The binder covered a long, mostly helical surface of an outer membrane protein from Prevotellaceae, where hydrophobic and aromatic side chains lay among glutamines and charged residues. The structures here were modelled and the outcomes computed, so every effect on binding is a prediction.

The target, possibly one domain of the full protein, was: MIKKLLMLVLFLAPLTINAQKFAHFDLEATASQLPAYKQAMTELQTLGQQYQKNLDDMQKELQAKYDKYSKEVNEKTPQNIKDRYAQELQQMSDKLEQARQDNAKAFQEAQQQKMQPITQKVLDAVQAVAKEGNYVYIMDVATARANSIFINTAVSEDVTAKVKAKLGI

The starting design, an 85-residue minibinder, was: SSRIERIIELLLYYLRRRYRRFKSSSDDDNSISRIYYGIRLRRQIRRLEQFLQIIRSNPDGGAGNWYYFSQLDDAFPEVRDILLS

Modelled complex:
């Protein structure tokens, strides 16, 4: 009895090894439904608004200084005074643009820091789905598209719902 | 996308040409208004260059693209309208 069952398992094992399963999922559609994603988007919006307000205040200060100097300067104004005003306006503009560049970098870093753990959480769920379902590959549809990879949906399973279920969404 | 890239490239061509004409002008009036005009024009060019670099690096957009679009001033309403539509 046991010898016949073991021989049957040995004959069937190669068939299961040759039966390969492939899947795909929508990472962006999955991640965007997570509460953590929605929270991160709200925090990024708040951060961006704070940066924009600071830059707007600096712009208003620059504009106010220009308006003042434009009204004060005339044909009788000494050249050294005009040169001092122009230099101040240039320095204020350079500070504004430096702040704009620094804010853009800081926003990009905040965006990465907030989104990376969310993406990782989705990828961990994908890994669990892959192991439970014995999928050889699970391809993100946007990544495939960006790399000119065709997904034949006739044989590739859409596991987006399984991934969402693993995440409790 | 590629339409937005073409629009920005045309704006950069126009602004860079205007800046070269401004710098080569024989008008030596160092008035505050002339100097400030040059400052503003160079800022506009730098902002479009940065924005072009960002959209080329992130062609599918991203969670924070609205922030970069908000950095364009009112001188570029066509770009902003296209991106926000």
């Amino acid at each position: 009895m046991i010898k016949k069952l073991l021989m049957l398992v040995l004959f069937l094992a190669p068939l299961t090894i040759n039966a390969q399963k492939f899947a795909h999922f929508d990472l962006e559609a999955t991640a965007s439904q997570l509460p953590a994603y929605k929270q991160a988007m709200t925090e990024l919006q708040t951060l961006g608004q704070q940066y924009q307000k600071n830059l707007d205040d600096m712009q208003k200060e620059l504009q106010a200084k220009y308006d003042k100097y434009s009204k004060e300067v005339n044909e009788k104004t000494p050249q050294n005074i005009k040169d001092r005003y122009a230099q101040e306006l240039q320095q204020m503009s350079d500070k504004l643009e430096q702040a704009r560049q620094d804010n853009a970098k800081a926003f990009q870093e905040a965006q990465q820091q907030k989104m990376q753990p969310i993406t990782q959480k989705v990828l961990d769920a994908v890994q669990a789905v892959a192991k439970e379902g014995n999928y050889v590959y699970i391809m993100d549809v946007a990544t495939a598209r960006a790399n000119s990879i065709f997904i034949n949906t006739a044989v590739s399973e859409d596991v987006t719902a399984k991934v969402k279920a693993k995440l409790g969404i | 996308s590629s339409r937005i890239e073409r629009i920005i490239e045309l704006l950069l061509y126009y602004l860079r040409r205007r800046y070269r004409r401004f710098k080569s002008s024989s008008d030596d009036d160092n008035s505050i208004s002339r100097i400030y005009y040059g400052i503003r024009l160079r800022r506009q060019i730098r902002r479009l260059e940065q924005f072009l670099q960002i959209i080329r690096s992130n062609p599918d957009g991203g969670a924070g693209n609205w922030y970069y679009f908000s950095q364009l001033d009112d001188a570029f309403p066509e770009v902003r309208d296209i991106l926000l539509s």

The binder's second helix laid Ile32, Ile35, Tyr36 and Ile39 against a patch including target Leu62, Tyr66, Ala86 and Leu89, while its arginines gathered around target Glu97. Its third helix set Trp66 and Tyr67 near target Gly48 and Phe107. Each mutant was compared with the incumbent, the best design so far.

The first mutant changed binder arginine 47 to tyrosine and tyrosine 67 to phenylalanine, and the prediction was, in a word, worse, by a wide margin. Arg47 had formed a salt bridge with target Glu97, and Tyr67 had rested against target Gly48, Tyr51 and Phe107. The mutant could not be placed reliably, so its contacts were unknown.

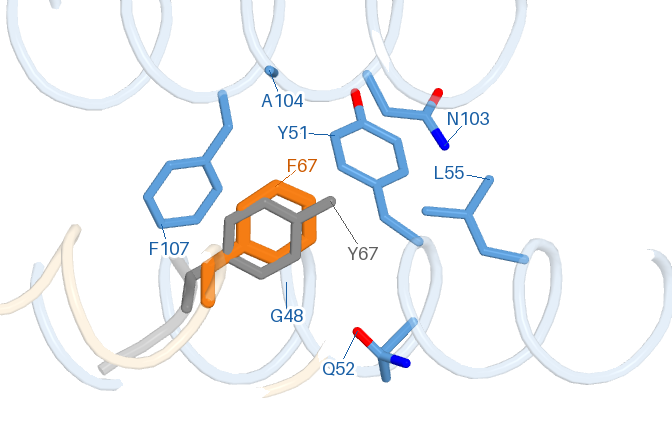
Tyrosine 67 to phenylalanine near target Gly48, Tyr51 and Phe107, with the old side chain gray, the new one orange and target residues blue. Each close-up shows one of several predicted models, with close polar atoms joined by dashes; the text counts only contacts that most of the models share.

With tyrosine 67 to phenylalanine alone, the binder was predicted to hold the target less firmly. Its position again became uncertain. This swap removed only a hydroxyl, which suggests that the group mattered, although no hydrogen bond from it to the target had been seen.

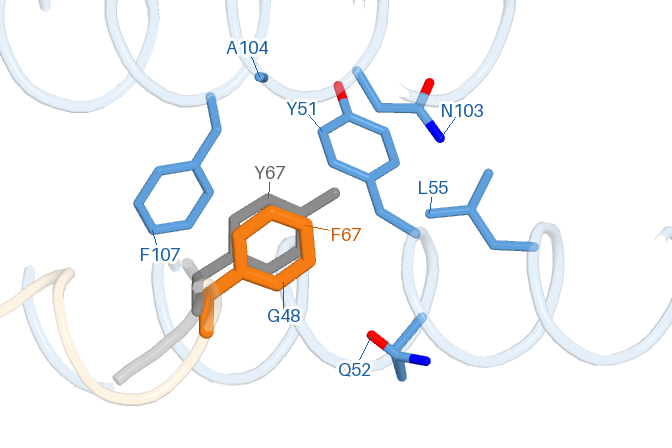
Tyrosine 67 to phenylalanine beside target Tyr51, Gln52 and Phe107.

Changing serine 33 to leucine and arginine 47 to leucine undermined the predicted interaction. Leucines could replace neither Ser33's hydrogen bond to target Tyr66 nor Arg47's salt bridge. Either loss might have mattered, but no dependable model of the complex emerged.

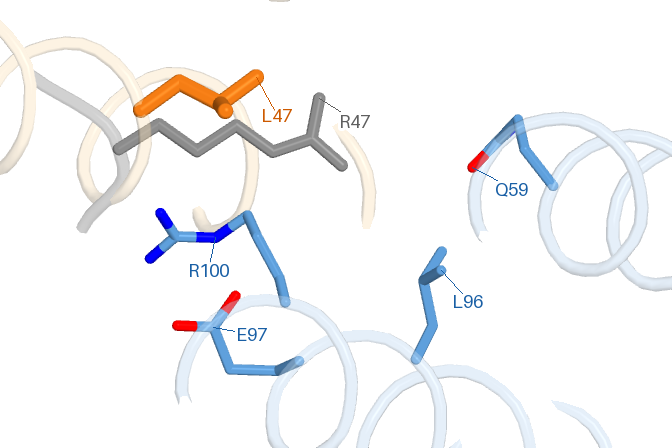
Arginine 47 to leucine near target Glu97 and Arg100.

Arginine 47 to tryptophan with tyrosine 67 to isoleucine sent predicted affinity sharply down. One swap removed the charge facing target Glu97, the other the ring against target Tyr51 and Phe107. The binding arrangement was unresolved, and their effects could not be separated.

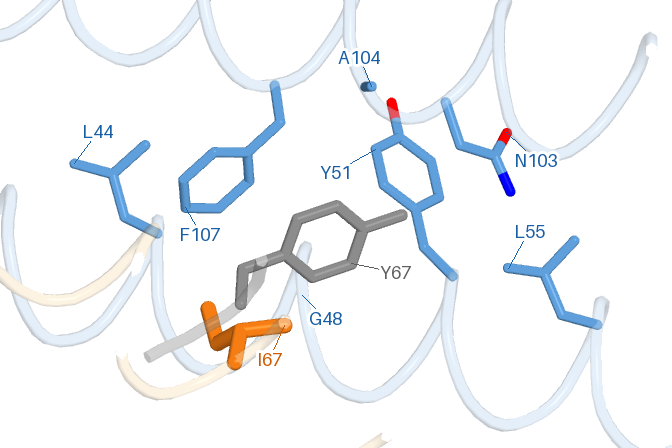
Tyrosine 67 to isoleucine among target Gly48, Tyr51 and Phe107.

For asparagine 30 to aspartate, tyrosine 36 to methionine and tyrosine 67 to phenylalanine, the computed verdict was much worse. Asn30 had only grazed target Gln79, whereas Tyr36 had lain against target Leu62 and Tyr66 and hydrogen-bonded to Gln63. No trustworthy placement was found, and only the swap at 67 had been tested alone.

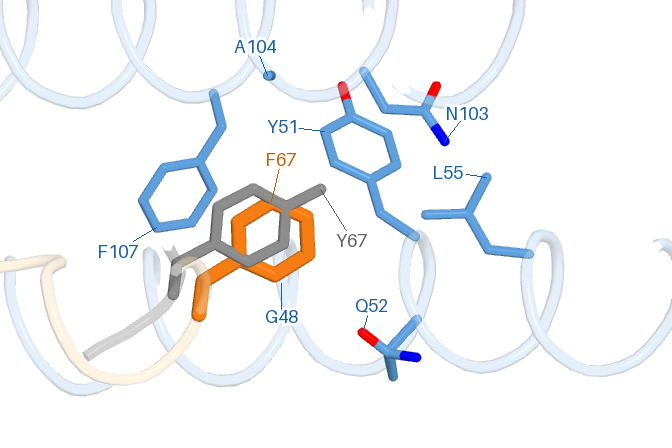
Tyrosine 67 to phenylalanine near target Tyr51, Leu55 and Phe107.

With isoleucine 32 to valine and tyrosine 36 to phenylalanine, the modelled grip was far weaker, and the binder's location was unclear. Ile32 had nestled among target Tyr66, Val73, Tyr85 and Ala86. Valine offered less bulk there, and phenylalanine lacked the hydroxyl for bonding to target Gln63, so even conservative swaps may have removed something useful.

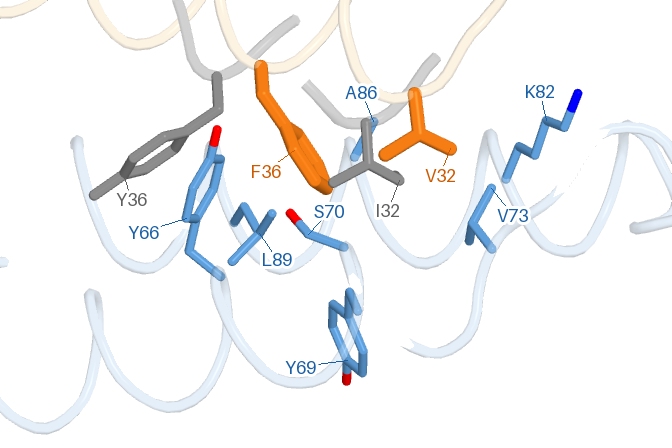
Isoleucine 32 to valine and tyrosine 36 to phenylalanine, with target Tyr66, Val73, Ala86 and Leu89.

The combination of isoleucine 32 to tyrosine, tyrosine 67 to histidine and tyrosine 68 to arginine badly undermined predicted binding. It disturbed both helices, enlarging residue 32, shrinking the ring at 67 and putting a charge where Tyr68 had touched target Ala104. Without a reliable structure, no single cause could be assigned.

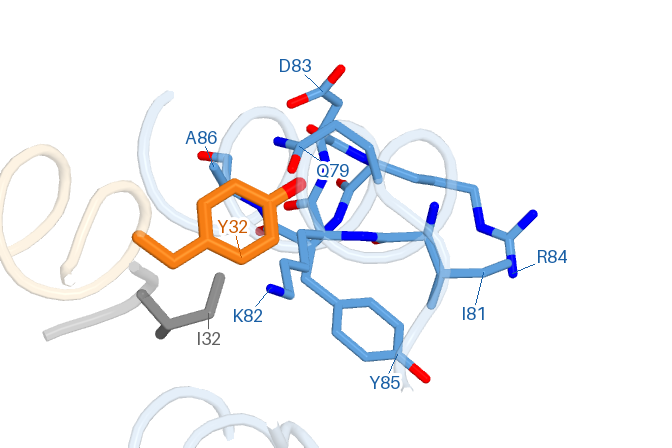
Isoleucine 32 to tyrosine near target Lys82, Tyr85 and Ala86, with the mutant laid onto the earlier design's pose.

Arginine 43 to serine moved predicted affinity up, and this mutant became the incumbent. Arg43 had hydrogen-bonded to target Gln59 and formed a salt bridge with Glu97. Ser43 made a hydrogen bond to Glu97 instead, and binder Tyr36 settled more closely against target Gln63. Perhaps removing a long, charged side chain from a cluster of arginines let the helix sit better.

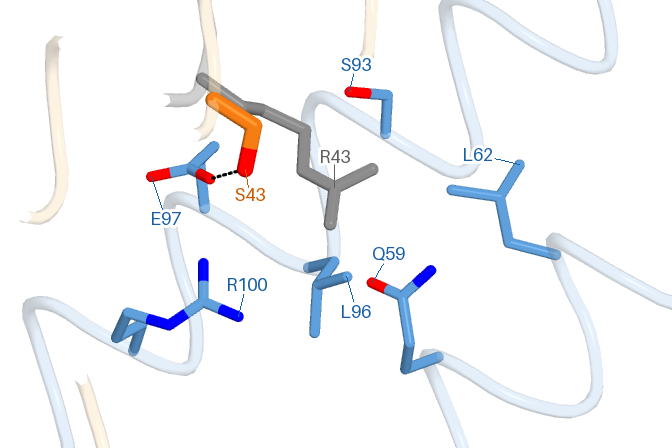
Arginine 43 to serine near target Gln59, Ser93 and Glu97.

Tyrosine 67 to isoleucine with serine 70 to alanine was, in a word, worse in the prediction. Ile67 still reached target Phe107 but no longer Gly48 or Tyr51, and binder Trp66 also lost Gly48. Ala70 gave up serine's faint contact with target Gln52. The branched side chain probably covered this surface less well than a flat ring, though the swaps were not separated.

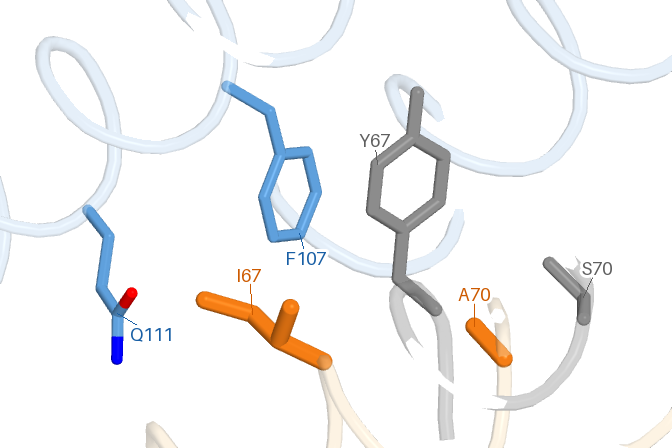
Tyrosine 67 to isoleucine and serine 70 to alanine near target Phe107 and Gln111, with the old binder laid onto the new pose.

With aspartate 60 to asparagine and phenylalanine 76 to leucine, the binder was predicted to hold the target far more firmly, and both swaps joined the incumbent. Neither position touched the target consistently, before or after. Binder Tyr68 gained a hydrogen bond to the backbone of target Gln108, hinting at an indirect adjustment, but the contacts did not explain so large a gain.

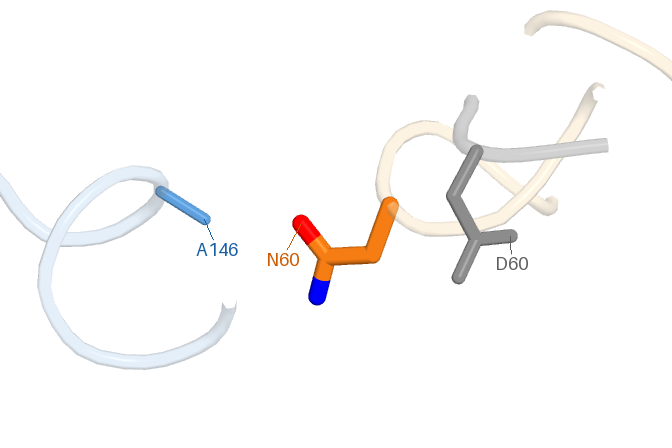
Aspartate 60 to asparagine, shown with target Ala146.

Changing proline 77 to alanine weakened the modelled interaction. Neither residue had lasting contact with the target. Elsewhere, binder Ile32 gained target Ser70 while Ile39 lost target Ser93. Proline restricts the backbone, so its removal may have shifted the helices, but the cause remained unclear.

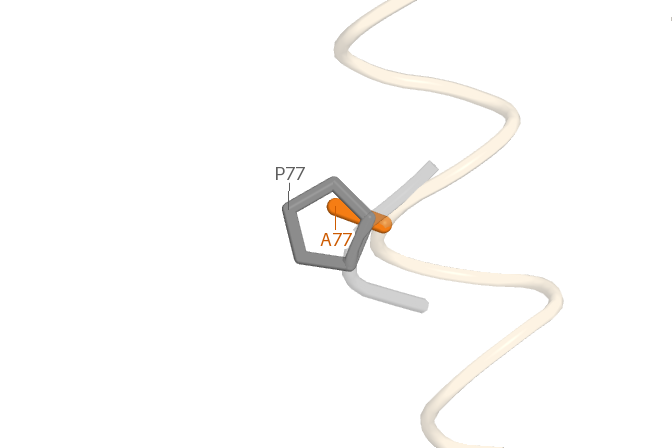
Proline 77 to alanine, with no target residue close enough to draw.

Aspartate 74 to glutamate left predicted affinity about flat, and the incumbent stayed. The longer side chain hydrogen-bonded to target Gln52 but kept a negative charge near target Asp56. The extra bond brought no evident benefit, possibly because that repulsion persisted.

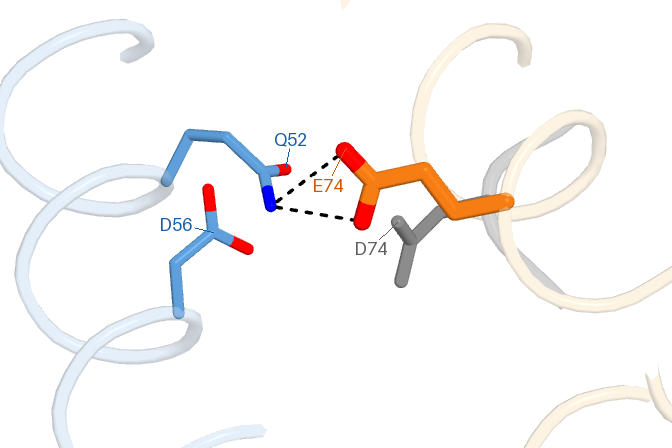
Aspartate 74 to glutamate beside target Gln52 and Asp56.

For glutamine 50 to arginine, glycine 62 to lysine and tryptophan 66 to phenylalanine, the computed verdict was better, and all were carried forward. Gln50 had merely brushed the target, whereas Arg50 formed a salt bridge with target Glu97 and lay along Arg100 and Gln101. Trp66 had been touching target Gln45 and Gly48; the smaller Phe66 met Met41, Leu44, Gln45 and Phe107, a largely hydrophobic setting suited to its ring. Position 62 stayed without steady contact, and binder Ile54 reached target Gln108. Both the charge pairing and the new packing could have contributed.

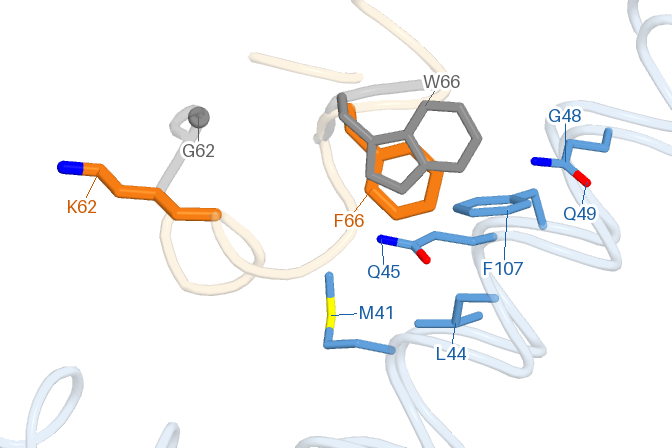
Tryptophan 66 to phenylalanine and glycine 62 to lysine, with target Met41, Leu44, Gln45 and Phe107.

With tyrosine 36 to leucine, arginine 47 to glutamine and aspartate 74 to histidine, the predicted hold was much looser, and no convincing complex formed. The swaps at 47 and 74 removed like charges near target Arg100 and Asp56, and Arg47 had already lost its salt bridge. Any relief may have been outweighed by losing Tyr36's ring and its bond to target Gln63, though that swap was not isolated.

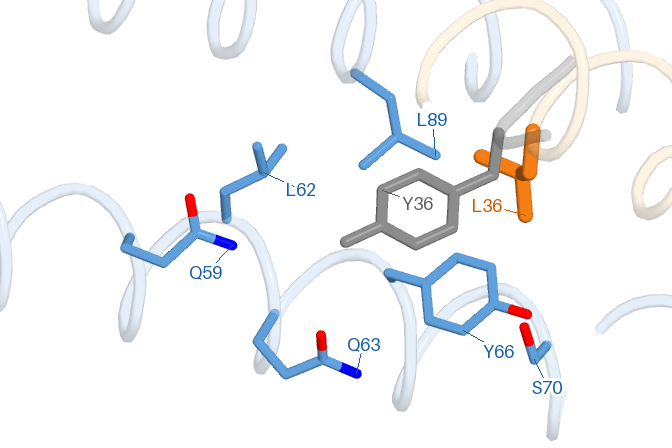
Tyrosine 36 to leucine near target Leu62, Gln63 and Tyr66.

Changing isoleucine 39 to leucine left the predicted interaction essentially undisturbed, and the swap was not kept. Both isomers lay against target Leu89, Gln90 and Ser93, suggesting that either shape fitted. Binder Arg42 gained a salt bridge with target Asp94 and Ser43 regained its bond to Glu97, while Arg46 lost contact with Glu97.

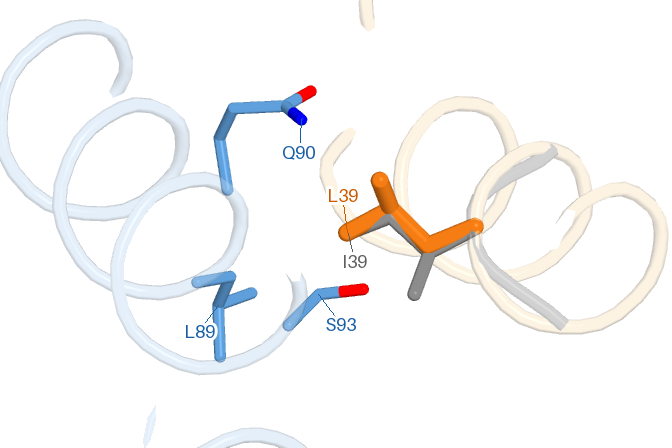
Isoleucine 39 to leucine against target Leu89, Gln90 and Ser93.

The best design overall carried arginine 43 to serine, glutamine 50 to arginine, aspartate 60 to asparagine, glycine 62 to lysine, tryptophan 66 to phenylalanine and phenylalanine 76 to leucine. It was predicted to bind far better than the start, with a confidently modelled interface.

Its sequence was: SSRIERIIELLLYYLRRRYRRFKSSSDDDNSISRIYYGIRLRSQIRRLERFLQIIRSNPNGKAGNFYYFSQLDDALPEVRDILLS

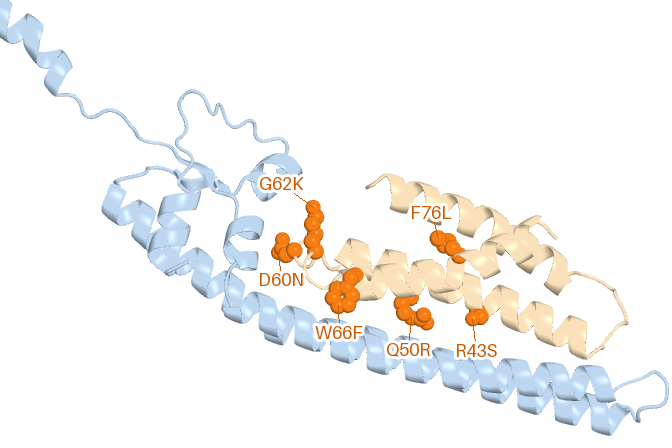
The whole final complex, with the target pale blue, the binder pale orange and side chains that differ from the start as orange spheres.

Against this target, the predictions favored two well-packed regions with polar contacts between them. On the binder's second helix, that meant aliphatic side chains at 32, 35 and 39 against target Ala86 and Leu89, and tyrosine at 36 for packing and bonding to target Gln63. Near target Glu97, they favored small, polar serine over arginine at 43, and the best design placed arginine at 50. On the third helix, they favored tyrosine at 67 against target Gly48, Tyr51 and Phe107, flanked by Phe66 toward target Met41 and Leu44 and by Tyr68 bonding to target Gln108 and Gln111.

The clearest swaps to avoid were those of Tyr67, even to phenylalanine, and Pro77 to alanine. Replacing Ile32, Tyr36 or Arg47 also accompanied predicted losses, though always alongside other swaps. Asn60 and Leu76 were favored as a pair, so positions outside the contact surface deserved attention too.